The binder covered a stretch of β-sheet on Peptidase E, where exposed hydrophobic and aromatic side chains lay among charged ones, with an acidic loop at one edge. It was a 75-residue helical minibinder that met this surface mainly through helices 1 and 3. All structures and binding effects described here were computed, not measured.

Target sequence: MAGILYKWFLGAVICLFFSGAAMHPIYVSVAEVEYNSKAKTLEVSCKLFTDDFEKALRAEYKTNVDLINPPNRAAMDKLVNDYVQKHFSITVNGRQVALKYLGFEEIEEGIYSYFEASNVQQPTTVHFYNNLLYAHHEQQMGLMHVKVNGHSKSTKLNNPETRATVSF

Starting binder, the first reference: SKKLEEFMRLKGNRNVADQLGRRNGGKSPELARKILMAEIAVDMARVELDEMPESEAEPLRPIVERLREIVDALS

The predicted pose of the binder on its target:
């Protein structure tokens, strides 16, 4: 029984590779938010396609941008931090949290940028403002995943929607 | 999260931090793009689970979580 389910599981993964998920452009950002109840912190990452993010930063800041092998990483850190802070924010239990930028990295054609908020009490409502890359693509979608004490909830925004709330 | 924890560990080690640029494990650009598309498909499935009734979503959650683990292992 388990071996048969595993074969169907592998078949489903293989179908994802052949289904042509890349048959048309996909304009998606993904934010992951996890509450650490011991530390009283929110751990946040934002995933943007590398080429989309570089184009948006060049357009918004009118400067040279290389997020893959930056000759000046500190300059790129400033652009990434400023851009994400302007286009993405989190409000927990009615109070906007202060996102502290930790850095970025490029993995598999995506840019992951990392943030942390401190002194966050256990979330009962999490409200997002998110218009990441909306100025770049009218078809942009934002996915947001939130995990609080083992409970996960996810939601999405389609441009021009900018606000979503999940409750726990 | 795993990615954040690994990022912070690598950032703290200055020799490894110089190598933090691109991490695709020597994969071709075409394969790397397909893996990213698989990650996105899993992310969308996670959203779909929260838009359906929990009685329908509950048996699917372990399957989607297993897919996420597999795709993460490919990265």
């Amino acid at each position: 029984m388990a071996g048969i389910l595993y074969k169907w599981f592998l078949g489903a993964v293989i179908c994802l590779f052949f289904s042509g998920a890349a048959m048309h452009p996909i304009y998606v950002s993904v934010a992951e938010v996890e509450y650490n109840s011991k530390a009283k912190t929110l751990e946040v990452s934002c995933k943007l396609f590398t080429d989309d993010f570089e184009k948006a930063l060049r357009a918004e800041y009118k400067t040279n941008v290389d997020l893959i092998n930056p000759p000046n990483r500190a300059a790129m850190d400033k652009l990434v931090n400023d851009y994400v802070q302007k286009h993405f924010s989190i409000t927990v239990n009615g109070r906007q949290v202060a996102l502290k930028y930790l850095g970025f990295e490029e993995i598999e054609e995506g840019i992951y940028s990392y943030f942390e908020a401190s002194n966050v009490q256990q979330p009962t409502t999490v409200h997002f403002y998110n218009n990441l890359l909306y100025a770049h693509h009218e078809q942009q979608m934002g996915l947001m995943h939130v995990k609080v004490n083992g409970h996960s909830k996810s939601t999405k925004l389609n441009n021009p929607e900018t606000r979503a709330t999940v409750s726990f | 999260s795993k990615k954040l924890e690994e990022f912070m560990r690598l950032k703290g080690n200055r020799n490894v931090a110089d190598q933090l640029g691109r991490r695709n494990g020597g994969k071709s650009p075409e394969l790397a793009r397909k893996i990213l598309m698989a990650e996105i498909a899993v992310d969308m499935a996670r959203v779909e689970l929260d838009e359906m009734p929990e009685s329908e979503a509950e048996p699917l959650r372990p399957i989607v979580e297993r897919l996420r683990e597999i795709v993460d292992a490919l990265s």

Each mutant was made from the reference, the best design so far, and compared with it.

## Mutant 1: Phe7Arg/Leu36Met

In binder helix 1, Phe7 lay across target Leu102 through Glu105 and Tyr114. In helix 3, Leu36 touched target Phe49 and Glu109. The binder carrying both swaps was predicted to underperform the reference and was dropped.

The pose shifted, and Arg7 only grazed target Glu105, although Met36 added target Lys47 and Gly110. Losing a flat ring against the sheet seemed the likelier cost.

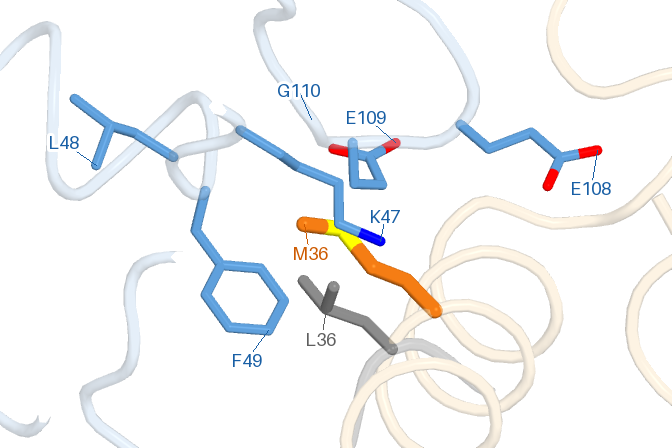
Leu36Met beside target Lys47, Phe49 and Glu109, with the old side chain gray, the new one orange and target residues blue. Dashes in these pictures mark polar contacts in a single prediction; a bond that most other predictions lack is treated as absent in the text.

## Mutant 2: Phe7Arg/Leu20Ile/Met37Val/Asp43Tyr

Besides Phe7, these swaps replaced Leu20, which brushed target Arg73 and Glu105, and Met37, which rested on target Phe49. Asp43, in helix 3, touched target Val30, formed a salt bridge with Lys47 and hydrogen-bonded to His145. With these swaps, predicted binding weakened sharply, and the reference stayed.

No reliable pose emerged, so new contacts could not be read. Losing both the Phe7 ring and the polar bonds of Asp43 was a plausible cause.

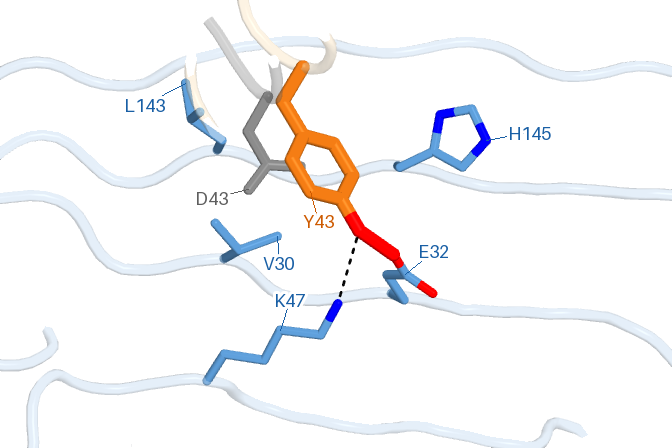
Asp43Tyr with target Val30, Lys47 and His145.

## Mutant 3: Glu39Tyr/Val47Thr

In helix 3, Glu39 paired with target Lys47 and hydrogen-bonded to Tyr112, while Val47 sat against target Leu143 and Ser154 through Lys156. Modelling said the swaps greatly weakened the interface, and they were discarded.

The binder could not be placed with confidence. Removing a complementary charge, putting a hydroxyl into a packed site, or both may have been responsible.

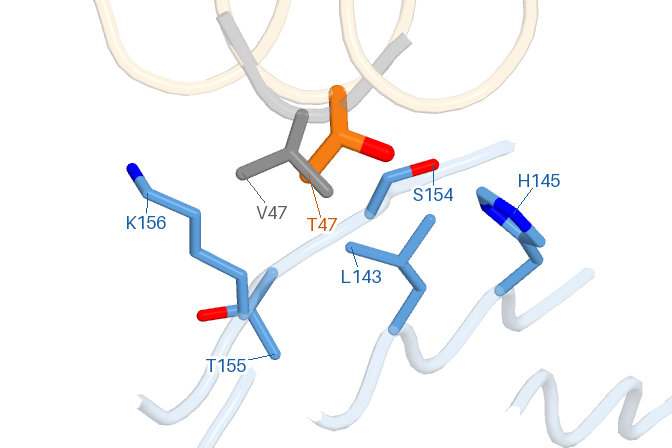
Val47Thr with target Leu143, Ser154, Thr155 and Lys156.

## Mutant 4: Met8Ile/Met44Arg

Met8 in helix 1 contacted target Leu102, and Met44 in helix 3 skimmed target Met141 and Leu143. The predicted effect on binding, judged against the reference, was a reduction, so neither swap was kept.

Ile8 made no lasting contact, while Arg44 lay against target Leu143. Isoleucine probably lacked methionine's reach, and a charge may have suited the hydrophobic patch poorly.

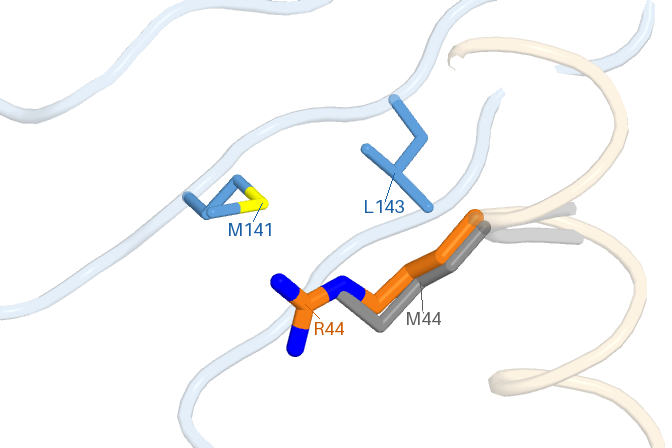
Met44Arg with target Met141 and Leu143.

## Mutant 5: Lys3Ile/Lys34Ile

Lys3 in helix 1 stretched along target Ile107, Tyr112 and Tyr114. Lys34 in helix 3 just reached target Phe17. The swaps weakened predicted binding, leaving the reference unchanged.

Ile3 kept the tyrosines but lost target Ile107, and Ile34 settled on target Phe18. Lysine's long, flexible chain may have fitted position 3 better than a branched one.

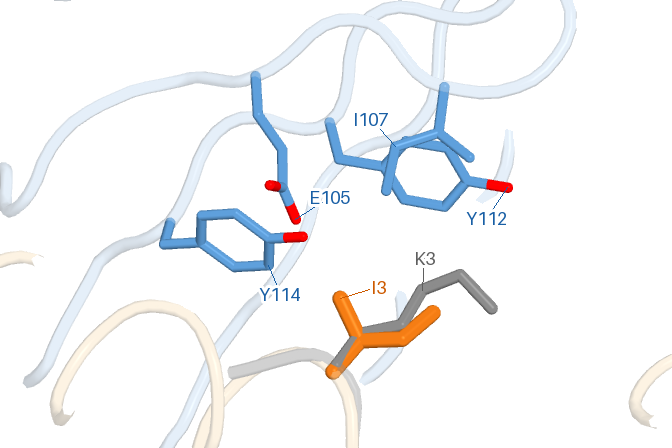
Lys3Ile with target Ile107, Tyr112 and Tyr114.

## Mutant 6: Phe7Val/Pro29Lys

Phe7 covered the target strand from Leu102 to Glu105, along with Tyr114. Pro29, early in helix 3, lightly touched target Glu109. In silico, this mutant's affinity declined relative to the reference, and it was set aside.

Lys29 leaned on target Glu109, but Val7 scarcely reached target Tyr114. As in mutant 1, the pose moved and binder Lys3 lost its packing, suggesting that position 7 needed size and shape as well as hydrophobicity.

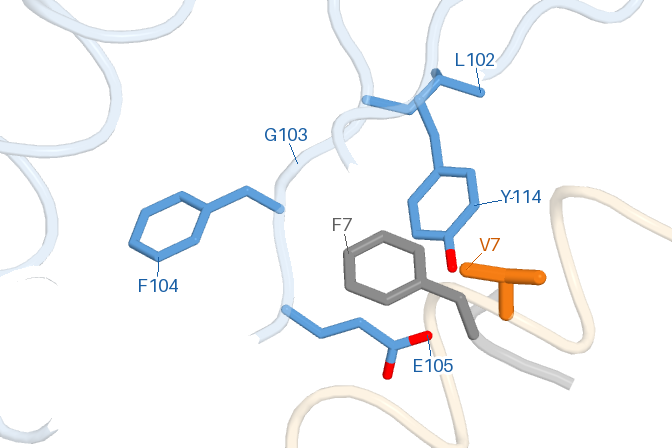
Phe7Val with target Leu102 through Glu105 and Tyr114.

## Mutant 7: Ala32Gln/Met44Phe

Ala32 in helix 3 touched target Glu108, and Met44 made only glancing contact with target Met141 and Leu143. This binder was predicted to outperform the reference and took its place.

Gln32 stayed on target Glu108, while Phe44 packed against target Ile26, Val28, Met141 and Leu143. The ring probably filled this hydrophobic patch better, though neither swap was tested alone.

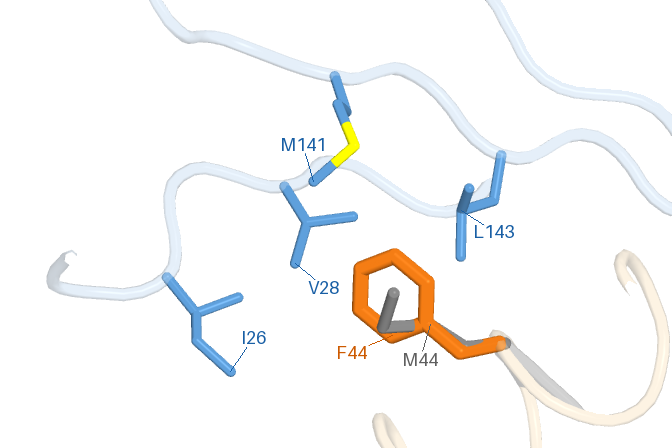
Met44Phe with target Ile26, Val28, Met141 and Leu143.

## Mutant 8: Lys3Ser/Leu36Val

Lys3 lay on target Ile107, Tyr112 and Tyr114, and Leu36 on target Phe49, Glu108 and Glu109. With both swaps, computed binding fell steeply, and the reference stood.

Ser3 had no stable partner, Val36 lost target Glu109, and helix 1 rearranged its contacts as the pose shifted. The shorter side chains probably could not hold the binder in register.

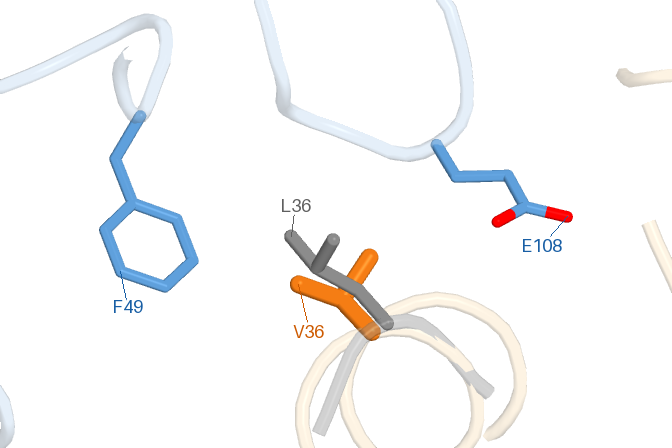
Leu36Val with target Phe49 and Glu108, the old binder superimposed on the new pose.

## Mutant 9: Arg14Pro/Ala17Glu/Arg33His/Asp50Ser

Arg14 in a loop and Ala17 in helix 2 had no persistent target contact. In helix 3, Arg33 brushed target Glu109, while Asp50 touched target Lys153 and hydrogen-bonded to the Ser154 backbone. Modelling said the swaps strengthened the interface, and all four entered the reference.

His33 hydrogen-bonded to target Glu109, and Ser50 kept the backbone bond while packing against target Ser154. Pro14 and Glu17 made no regular contact, and binder Glu48 lost its salt bridge to target Lys156. The new hydrogen bond may have helped, but credit could not be assigned.

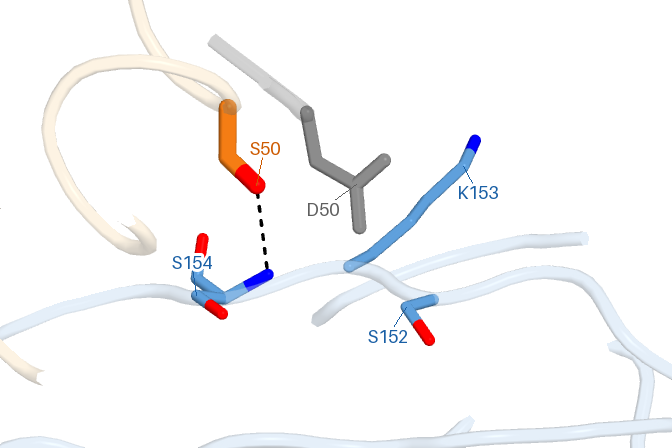
Asp50Ser with target Ser152, Lys153 and Ser154.

## Mutant 10: Leu4Arg/Arg46Phe

Leu4 in helix 1 rested on target Glu43 and Tyr114. Arg46 in helix 3 formed a salt bridge with target Glu32 and touched His145. The predicted effect on binding was about neutral, so the reference was retained.

Arg4 kept leucine's contacts and added salt bridges to target Glu43 and Glu116, plus a hydrogen bond to the Phe115 backbone. Phe46 lost the salt bridge and only skimmed target His145 and Ser154. A gain and a loss may have cancelled.

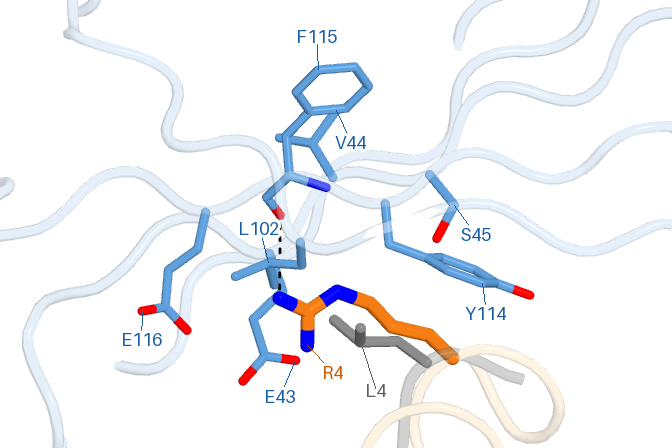
Leu4Arg with target Glu43, Tyr114, Phe115 and Glu116.

## Mutant 11: Phe44Ala/Arg46Lys

Phe44 now sat on target Met141 and Leu143, and Arg46 still paired with target Glu32. The swaps severely weakened predicted binding and were dropped.

Ala44 hardly reached target Leu143, Lys46 touched target His145 without the salt bridge, and binder His33 lost its hydrogen bond. Since mutant 10 had absorbed the loss of that bridge, albeit alongside Arg4, uncovering the hydrophobic patch seemed the larger cost.

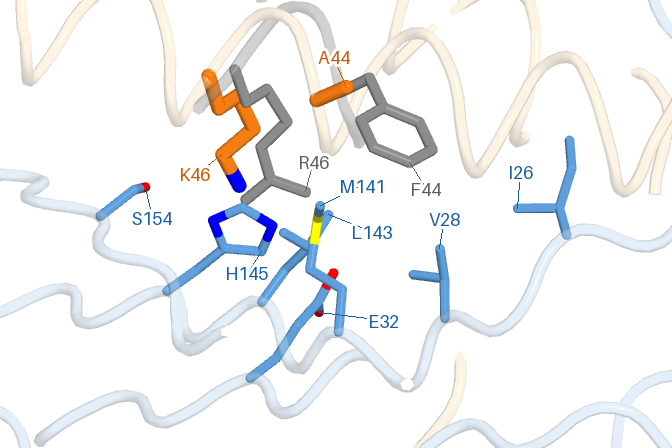
Phe44Ala/Arg46Lys with target Glu32, Met141, Leu143 and His145.

## Mutant 12: Leu4Arg/Leu36Met

Leu4 contacted target Glu43 and Tyr114, and Leu36 contacted target Phe49 and Glu109. In silico, affinity improved, and this mutant became the reference.

Arg4 again bridged target Glu43 and Glu116 and bonded to the Phe115 backbone. Met36 spread over target Lys47, Phe49, Glu108 and Glu109. Charge pairing and longer reach may both have contributed, with any earlier benefit masked by the accompanying swaps in mutants 1 and 10.

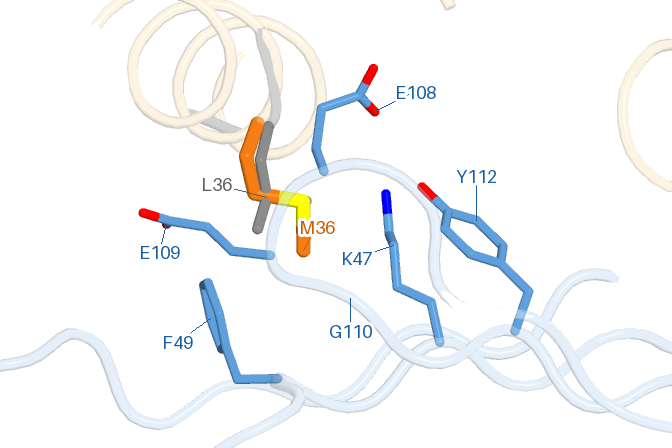
Leu36Met with target Lys47, Phe49, Glu108 and Glu109.

## Mutant 13: Lys3Phe/Arg22Asn/His33Lys/Val47Ser

Lys3 touched target Ile107 and Tyr112, His33 bonded to target Glu109, and Val47 lay on target Leu143 and Ser154 through Lys156. Arg22 in helix 2 no longer had a regular partner. This binder was predicted to fall far short of the reference and was discarded.

The pose shifted, with Phe3 on target Glu43, Val44 and Ser45 and binder Arg4 losing its packing. Asn22 and Lys33 held no contact, and Ser47 touched its site only faintly. Disruption along both main helices probably added up.

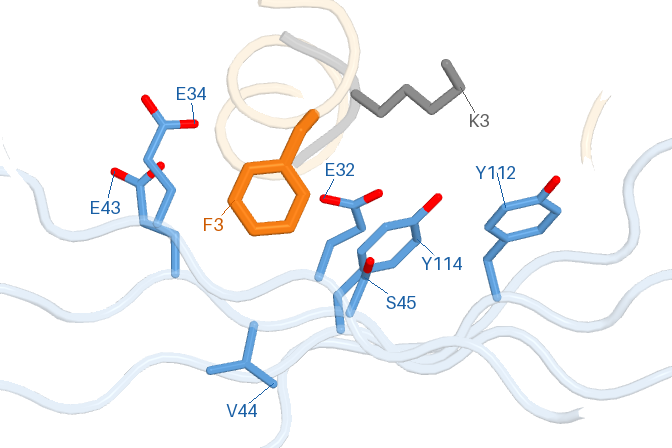
Lys3Phe with target Glu43, Val44, Ser45 and Tyr112.

## Mutant 14: Glu39Asp/Arg46Phe

Glu39 bonded to target Lys47 and Tyr112 but sat near the like-charged Glu108. Arg46 paired with target Glu32. With these swaps, predicted binding held roughly steady, and the reference stayed.

Asp39 kept the salt bridge to target Lys47, shedding both the hydrogen bond and the close like charge. Phe46 again only grazed the target. Either the Arg46 bridge mattered little or reduced repulsion offset its loss.

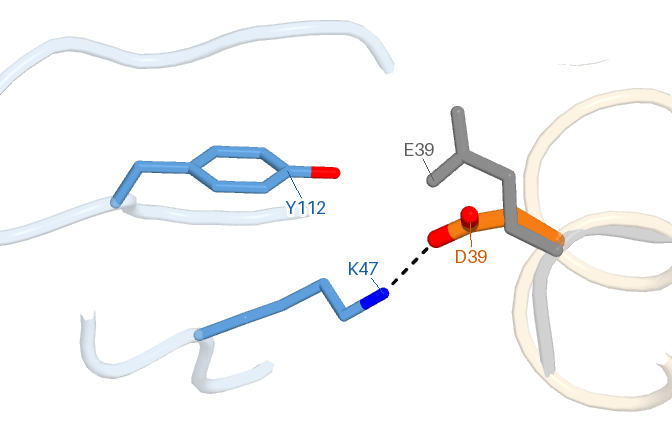
Glu39Asp with target Lys47 and Tyr112, the old binder superimposed on the new pose.

## Mutant 15: Asn13Leu/Gly25Ala

Asn13 and Gly25 lay in binder loops without sustained target contact. Modelling said the swaps strengthened the interface, and both were carried forward.

Neither new residue engaged the target. Elsewhere, Arg4 gained a hydrogen bond to the target Val44 backbone, Leu20 packed against target Glu105, and Arg23 against target Ile107. The loops may have seated the helices better, but local contacts did not explain the result.

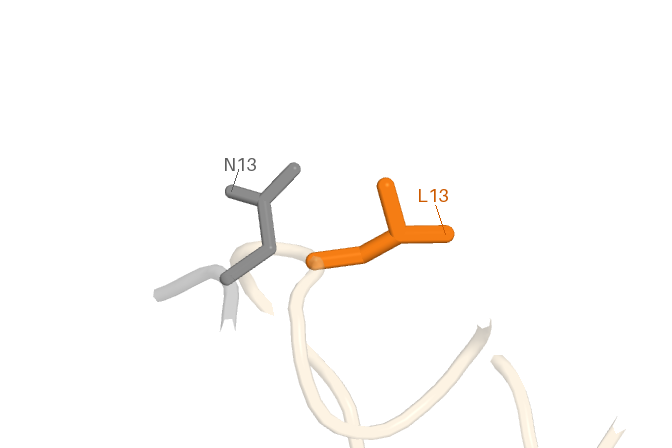
Asn13Leu, with no target residue near enough to be drawn.

## What the predictions favored

Mutant 15 was the best design overall, with predicted binding far better than the start. It carried Leu4Arg/Asn13Leu/Arg14Pro/Ala17Glu/Gly25Ala/Ala32Gln/Arg33His/Leu36Met/Met44Phe/Asp50Ser.

Final sequence: SKKREEFMRLKGLPNVEDQLGRRNAGKSPELQHKIMMAEIAVDFARVELSEMPESEAEPLRPIVERLREIVDALS

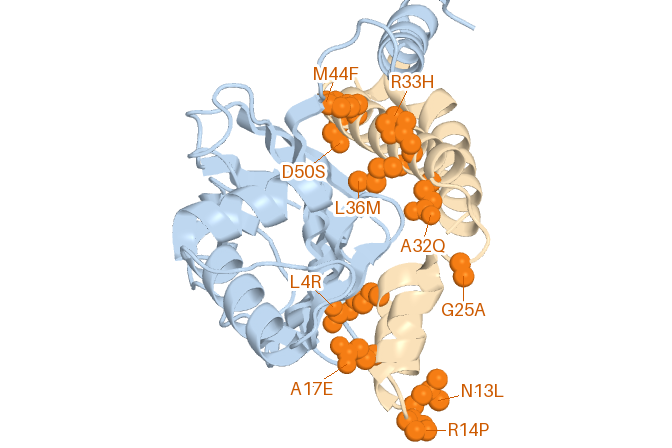
The final complex, with the target pale blue, the binder pale orange and side chains that differ from the start as orange spheres.

Swaps always came in groups, so preferences at single positions remained inferences. On binder helix 1, the predictions favored a long lysine at position 3 over target Ile107 and Tyr112, arginine at 4 for target Glu43 and Glu116, and an aromatic ring at 7 against target Leu102 and Tyr114.

On helix 3, they favored methionine or leucine at 36 over target Phe49, phenylalanine at 44 over target Met141 and Leu143, and valine at 47. Around these sat polar partners: histidine at 33 for target Glu109, acids at 39 and 43 for target Lys47, and serine at 50 for the target Ser154 backbone. Position 46 appeared more tolerant, and loops without direct contacts also mattered.

The predictions disfavored designs that shortened the side chains at 3, 8 or 36, put a ring at 3 or removed the one at 7, made 44 small or charged, made 47 polar, or replaced the acid at 39 or 43 with tyrosine.